Interviewer: How does a small helical binder cover a patch of oily side chains while accommodating the charged groups around it? That is the problem posed by this site on an RNA polymerase alpha subunit C-terminal domain-containing protein from Candidatus Moranbacteria.

The target sequence is: MNVEIKLSGITVNTLARMQIIFGNRLKIVNFSENTQLFDVIFISEFPDDNEPSLDEMFGLVIRVVNEVNIKTLNCSVDNIGLLSHTVNCLKRADINTVKDLIGQTERDLVRIMGVSSSTIEDIRKVLAKVGFTLKG

The starting binder, a 71-residue minibinder, is: MKKSPREQVLEILEKMLEATDDPEQREDIRKAIELVESLEENGSSSKPTPKEIAAMLIKAIILFIKKFLND

Predicted structure:
């Protein structure tokens, strides 16, 4: 059995980022040429024929979150909403994925050419929103 | 001692709460935390079903992520 969650008013840039993170769980159902906005459905699969216990229900939520986290770790740093300057600094230092980025400490990052306190704040803010932090 | 599924969901929600400064989003996440903490196995007749609760929690998580991906 599927639970479908409708999301409306999605810009093309946000949609591209969502497709990377949510993958095949995301289906486009409408596009408005007047507003240039998409409507999408997020699909979450639940077992059929049985009403789950609360623990089984929490387990299903955790599975969805874990799948999203794995896909996010494999994302390029240019696909998570970092400023263009921040992305350029990271890529020049061969830090290309979220997984690469969270392997760095703030100390590591400040040694990169072009990285300032504002760059570090951009990184921390964006990582926190997708559920990650820099290494210790 | 292993964390229960409930405790793991609470940990996810608490990390989300720490990750945002948006007051409206923080209030929504707090309400989700209170819901999860108040849930009992085989609750009273007027409570949402486990499938409805899962849909509400997943929607809150997705909307949190979507807001981050905007702009």
């Amino acid at each position: 059995m599927n639970v479908e969650i409708k999301l409306s008013g999605i810009t093309v840039n946000t949609l591209a980022r969502m497709q990377i993170i949510f993958g095949n769980r995301l289906k486009i159902v409408n596009f408005s040429e007047n507003t240039q906005l998409f409507d999408v459905i997020f699909i979450s699969e639940f077992p059929d024929d049985n009403e789950p216990s609360l623990d089984e229900m929490f387990g299903l939520v955790i599975r969805v979150v874990n799948e999203v986290n794995i896909k996010t770790l494999n994302c390029s740093v240019d696909n998570i909403g970092l400023l263009s300057h921040t992305v350029n600094c990271l890529k020049r230092a061969d830090i290309n994925t979220v997984k690469d980025l969270i392997g760095q400490t703030e100390r590591d990052l400040v040694r990169i050419m072009g990285v300032s306190s504002s760059t570090i704040e951009d990184i921390r803010k964006v990582l926190a929103k997708v559920g990650f932090t820099l290494k210790g | 001692m292993k964390k229960s599924p409930r405790e793991q969901v609470l940990e996810i929600l608490e990390k989300m709460l720490e990750a945002t400064d948006d007051p409206e989003q923080r209030e929504d996440i707090r309400k989700a935390i209170e819901l999860v903490e108040s849930l009992e196995e085989n609750g009273s007749s007027s409570k949402p079903t486990p499938k409805e609760i899962a849909a509400m929690l997943i929607k809150a998580i997705i909307l949190f992520i979507k807001k981050f991906l905007n702009d």

Designer: All the structures here are predicted, and each verdict on binding is calculated from them rather than measured. Each step is compared with the baseline, the best design so far.

Interviewer: What does Ile12→Asn/Pro50→Asp do to the binder?

Designer: It makes a far poorer predicted binder. Ile12 rests on target Val65 from the first helix, and Pro50 meets target Glu51, Pro52 and Met57 from the third. The variant has no reliable placement. Asn gives up a hydrophobic contact and Asp brings a negative charge near a glutamate, so either could be responsible.

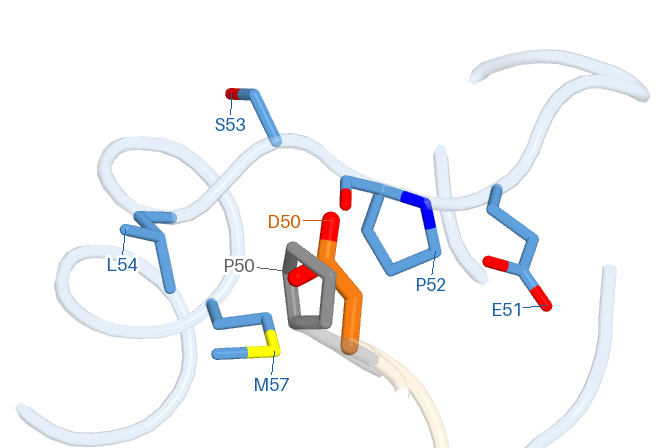
Pro50→Asp near target Glu51, Pro52 and Met57, with the old side chain gray, the new one orange and target residues blue. Only one of the repeated predictions is pictured each time, with dashes for its possible hydrogen bonds; only those that persist from model to model count as bonds in the text.

Interviewer: And Leu57→Phe alone?

Designer: That is computed to be unfavorable. The binder's Leu57 lies against target Phe58 and Val61, and with Phe the binding mode becomes uncertain. Both residues are hydrophobic, so I suspect the rigid ring is a poor fit.

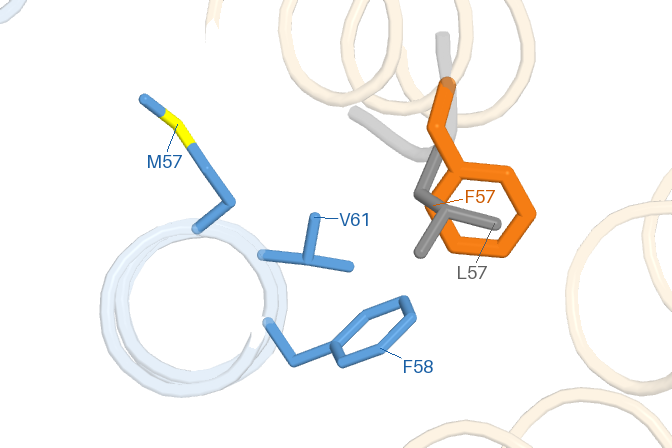
Leu57→Phe beside target Met57, Phe58 and Val61.

Interviewer: How about Glu41→Trp/Ile62→Tyr?

Designer: By the model, it is much less likely to bind. The binder's loop residue Glu41 only grazes target Leu54, while its third-helix Ile62 sits against target Phe22. With both enlarged, no dependable complex emerges. Crowding is plausible at either position.

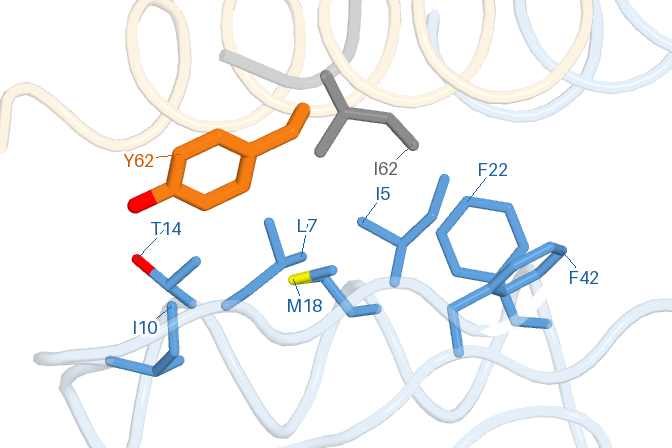
Ile62→Tyr among target Ile5, Leu7, Phe22 and Phe42.

Interviewer: What about Pro5→Met?

Designer: The result is a poorer predicted binder. Pro5, near the start of the binder's first helix, touches target Asp55 and Phe58. The Met variant cannot be placed with confidence, so no new contacts explain the loss.

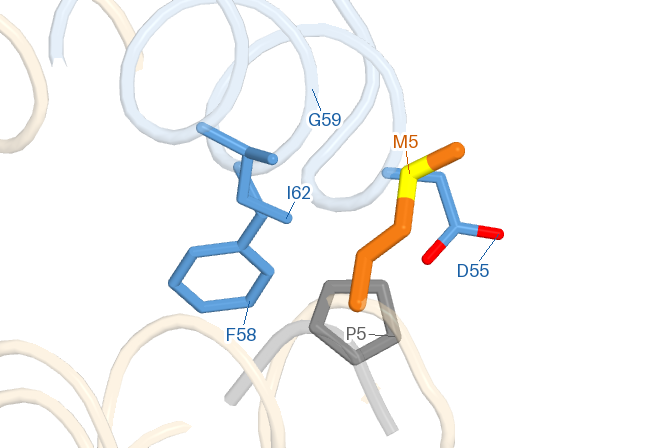
Pro5→Met near target Asp55, Phe58 and Ile62.

Interviewer: Suppose we take Val9→Arg/Lys59→Trp.

Designer: The pair is computed to be strongly unfavorable. The binder's Val9 nestles among target Phe58, Val61 and Ile62, whereas its Lys59 has no consistent partner. The variant's position is unresolved. A long, charged side chain in that oily cluster is the likelier culprit, though Trp may contribute.

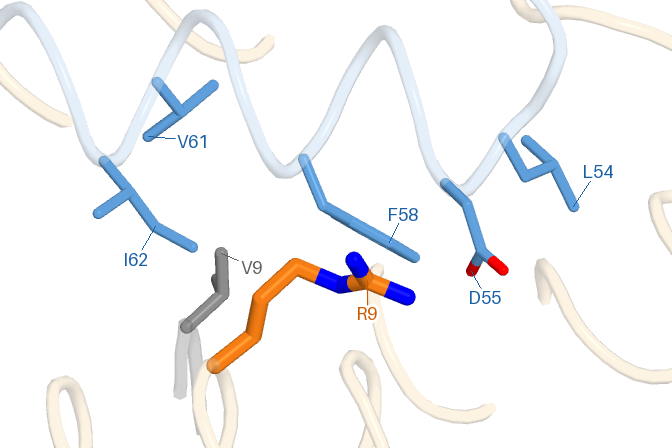
Val9→Arg, with the variant overlaid on the earlier design's pose, near target Phe58, Val61 and Ile62.

Interviewer: Where does Ile62→Tyr/Leu63→Ile leave us?

Designer: With a design less likely to bind, by the model. The binder's Leu63 has no regular target contact, but Tyr again replaces the Ile that meets target Phe22, and again the docking is uncertain. Tyr62 is the common suspect, although it never appears alone.

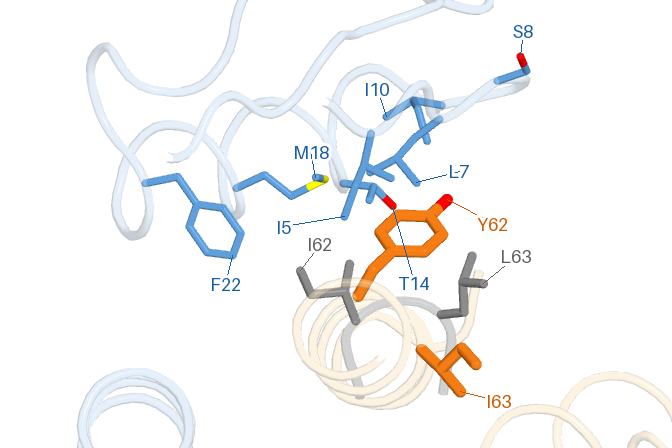
Ile62→Tyr/Leu63→Ile near target Ile5, Leu7, Met18 and Phe22.

Interviewer: And Leu57→Tyr/Phe68→Leu?

Designer: This is a much poorer predicted binder, with no trustworthy pose. Tyr puts another ring where Leu meets target Phe58 and Val61, and the second mutation removes the ring lying against target Lys129 and Val130. The earlier Phe57 result casts suspicion on Tyr57 without clearing Leu68.

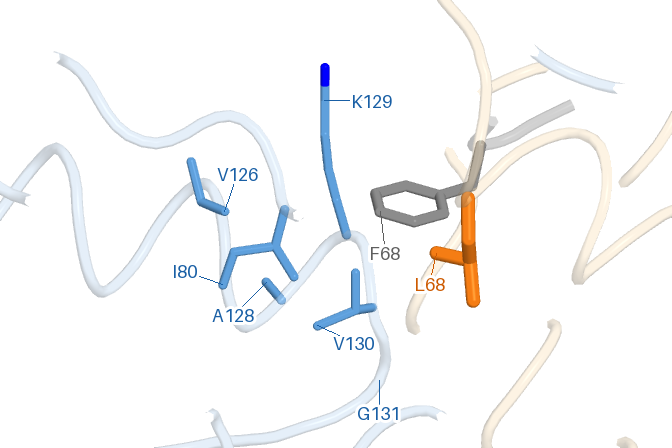
Phe68→Leu beside target Ala128, Lys129 and Val130.

Interviewer: What happens with Phe68→Arg?

Designer: It is computed to be favorable, and it becomes the baseline. Arg68, late in the binder's third helix, keeps Phe's contact with target Lys129 and adds hydrogen bonds to the backbone of target Ala128 and Lys129. Helix ends expose carbonyl oxygens, which probably suits a long hydrogen-bond donor. The binder's Ala55 and Lys66 also pick up target Val3 and Leu7, respectively.

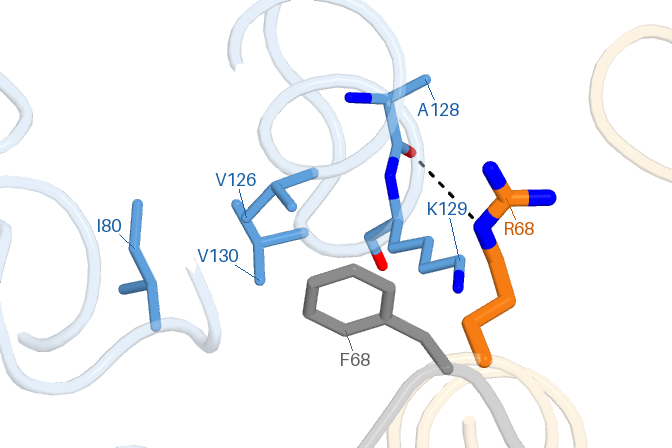
Phe68→Arg beside target Ala128, Lys129 and Val130.

Interviewer: With Arg68 in place, what about Val9→His/Ile61→Met?

Designer: The model makes it far less likely to bind and finds no convincing arrangement. His brings a polar ring to target Phe58, Val61 and Ile62, while flexible Met replaces the branched Ile against target Val65. Both substitutes for binder Val9 are larger and more polar, which may matter, but each comes with another mutation.

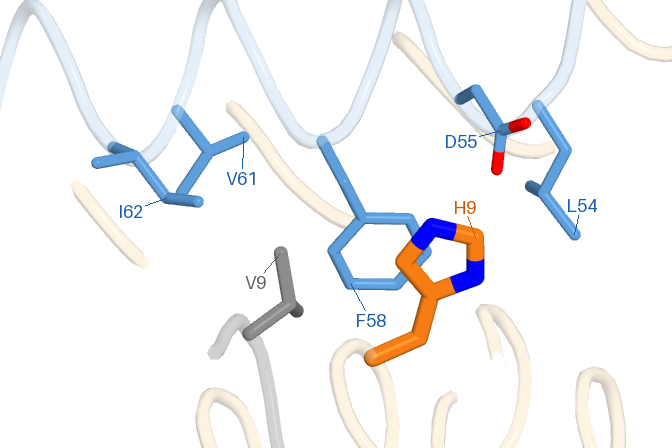
Val9→His near target Phe58, Val61 and Ile62.

Interviewer: How does Val36→Gln/Ile62→Leu fare?

Designer: It is computed to be very unfavorable, although contacts persist. Gln36, on the binder's second helix, still touches target Phe58. Leu62 retains target Phe22 and Phe42 and adds Ile5 and Leu7. Other contacts come and go, without clearly explaining the drop. One possibility is that a polar amide covers Phe58 less well than valine does.

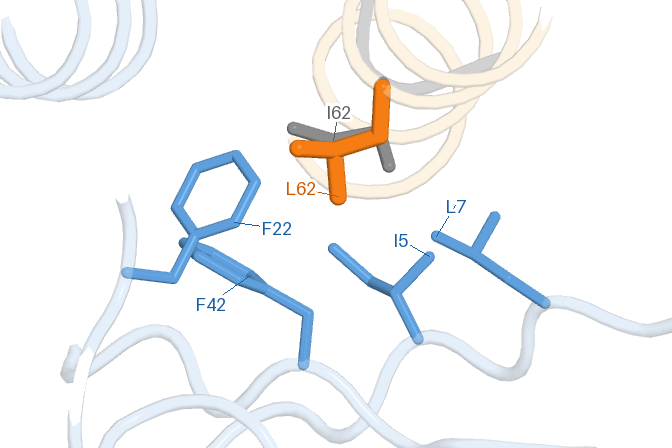
Ile62→Leu among target Ile5, Leu7, Phe22 and Phe42.

Interviewer: What of Pro5→Lys/Pro50→Arg?

Designer: This is a better predicted binder, and both mutations join Arg68 in the baseline. Lys5 gives up Pro's contact with target Phe58, but touches target Ile62 and forms a salt bridge with target Asp55. Arg50 keeps target Glu51, Pro52 and Met57, adds Leu54, and hydrogen-bonds to the Pro52 backbone, while its own backbone bonds to Glu51. Positive charge plausibly suits this acidic stretch, though I cannot divide the credit.

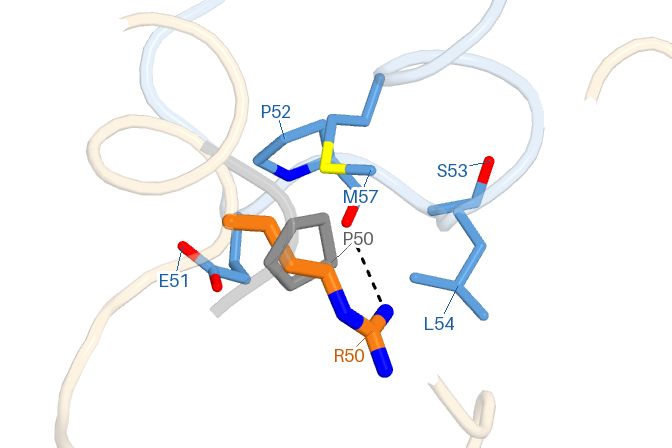
Pro50→Arg beside target Glu51, Pro52, Leu54 and Met57.

Interviewer: And from there, Lys51→Phe/Arg68→Glu?

Designer: That design is much less likely to bind, by the model. At binder position 51, Phe keeps Lys's contacts with target Met1, Phe46 and Pro52 and adds Asn50 and Glu51, but loses the hydrogen bond to the Asp49 backbone. Glu68 still touches target Lys129, as Arg does. I infer that losing hydrogen-bond donors or positive charge is costly at one or both sites.

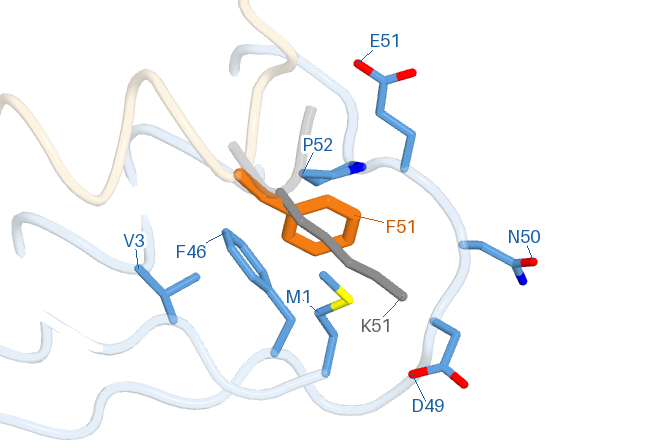
Lys51→Phe near target Met1, Phe46, Asp49 and Pro52.

Interviewer: What does Ala55→Glu do?

Designer: It is computed to be roughly neutral, so the baseline stays. The binder's Ala55 just brushes target Val3 and Ile5. Glu leans on Val3, while binder Ile58 loses target Val64. This position seems peripheral enough to tolerate a charge.

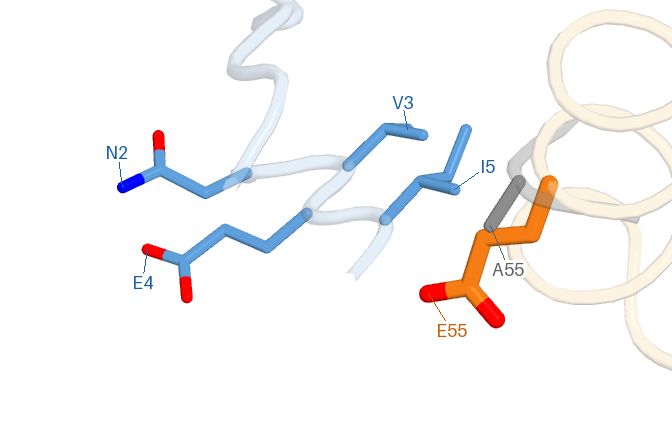
Ala55→Glu beside target Val3 and Ile5.

Interviewer: And Arg50→Lys/Arg68→Gln?

Designer: It is about as likely to bind, by the model, and is not carried forward. Lys50 covers much the same target stretch and keeps the main-chain bond to Glu51, but loses the bond to the Pro52 backbone. Gln68 stays against target Lys129. Arginine itself seems dispensable at these positions, perhaps because both replacements are also long donors.

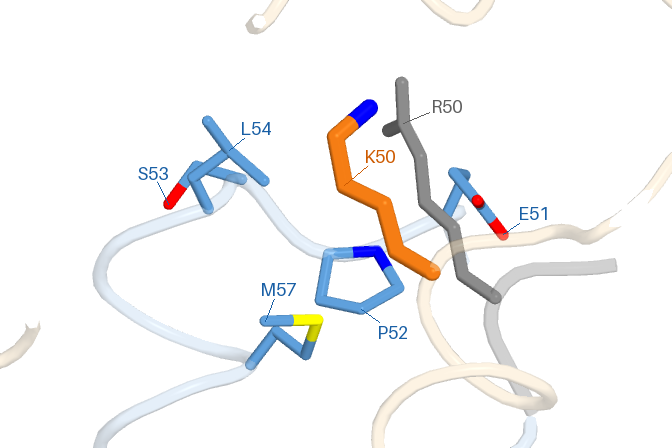
Arg50→Lys beside target Glu51, Pro52, Ser53, Leu54 and Met57.

Interviewer: How about Ala55→Ser/Asp71→Gln?

Designer: The combination is a poorer predicted binder. Ser55, like Ala, hardly reaches target Val3 and Ile5. Asp71, the binder's terminal residue, has a hydrogen bond to target Asn13 and a salt bridge with target Arg17, and Gln keeps neither. That loss is the likelier cause, though binder Glu41 also loses its bond to the target Leu54 backbone.

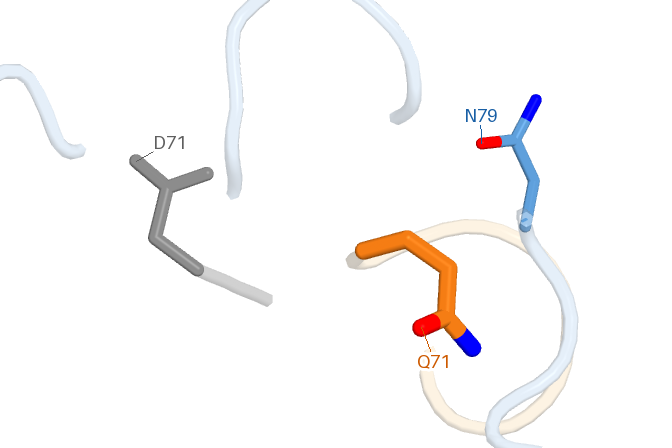
Asp71→Gln, with the old binder overlaid on the new pose and target Asn79 drawn.

Interviewer: What comes of Lys51→Arg/Ala54→Leu?

Designer: The pair is computed to be favorable and enters the baseline. Arg51 trades Lys's bond to the target Asp49 backbone for one to the Asn2 backbone, and lies against target Val3 and Phe46. Binder Ala54 touches only target Phe46, whereas Leu also reaches Met57 and Leu60, probably filling spare hydrophobic space. Some contacts are lost, including binder Ile58's with target Leu60 and Val64, and either mutation could drive the gain.

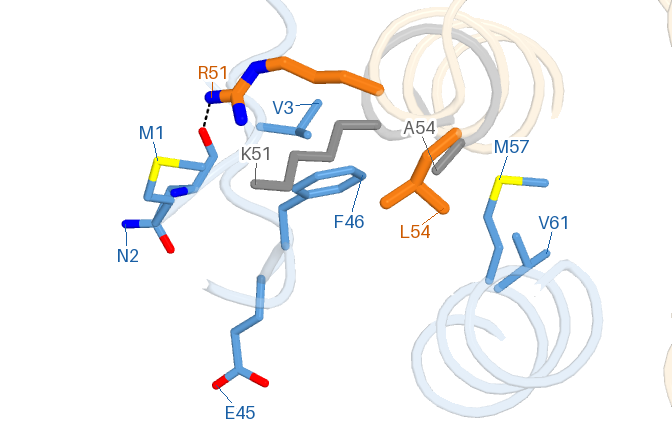
Lys51→Arg/Ala54→Leu near target Asn2, Val3, Phe46 and Met57.

Interviewer: Which design is best overall?

Designer: The one carrying Pro5→Lys/Pro50→Arg/Lys51→Arg/Ala54→Leu/Phe68→Arg. It is a far better predicted binder than the start, with a confidently modelled interface.

Its sequence is: MKKSKREQVLEILEKMLEATDDPEQREDIRKAIELVESLEENGSSSKPTRREILAMLIKAIILFIKKRLND

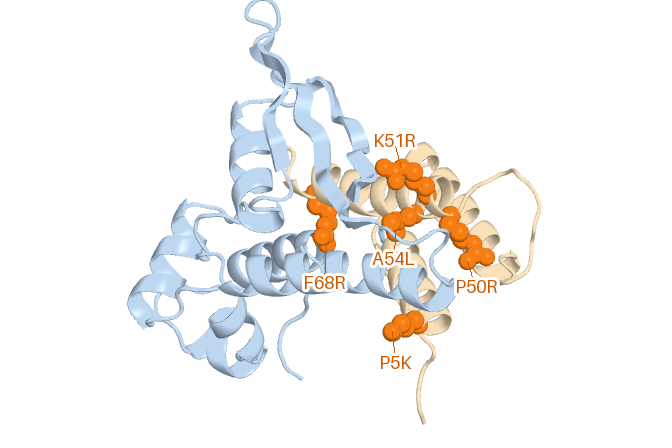
The whole final complex, with the target pale blue, the binder pale orange and side chains that differ from the start as orange spheres.

Interviewer: So what does this target want from a binder?

Designer: The predictions favor an aliphatic center. Binder Val9, Ile12, Val36, Leu57 and Ile61 cover the target helix bearing Phe58, Val61, Ile62 and Val65. Binder Leu54 reaches target Phe46, Met57 and Leu60, and binder Ile62 meets target Phe22 and Phe42.

Around that center, they favor long, positively charged donors: binder Lys5 by target Asp55, and binder positions 50, 51 and 68 by exposed target backbone. Lys50 and Gln68 are tolerated together. Binder Asp71 supplies the opposite charge for target Arg17.

They argue against an aromatic ring at binder position 57 and against Met at 5. More tentatively, since these mutations come in pairs, they disfavor Tyr at 62, polar residues at 9, 12 and 36, Phe at 51, acids at 50 and 68, and losing the acid at 71.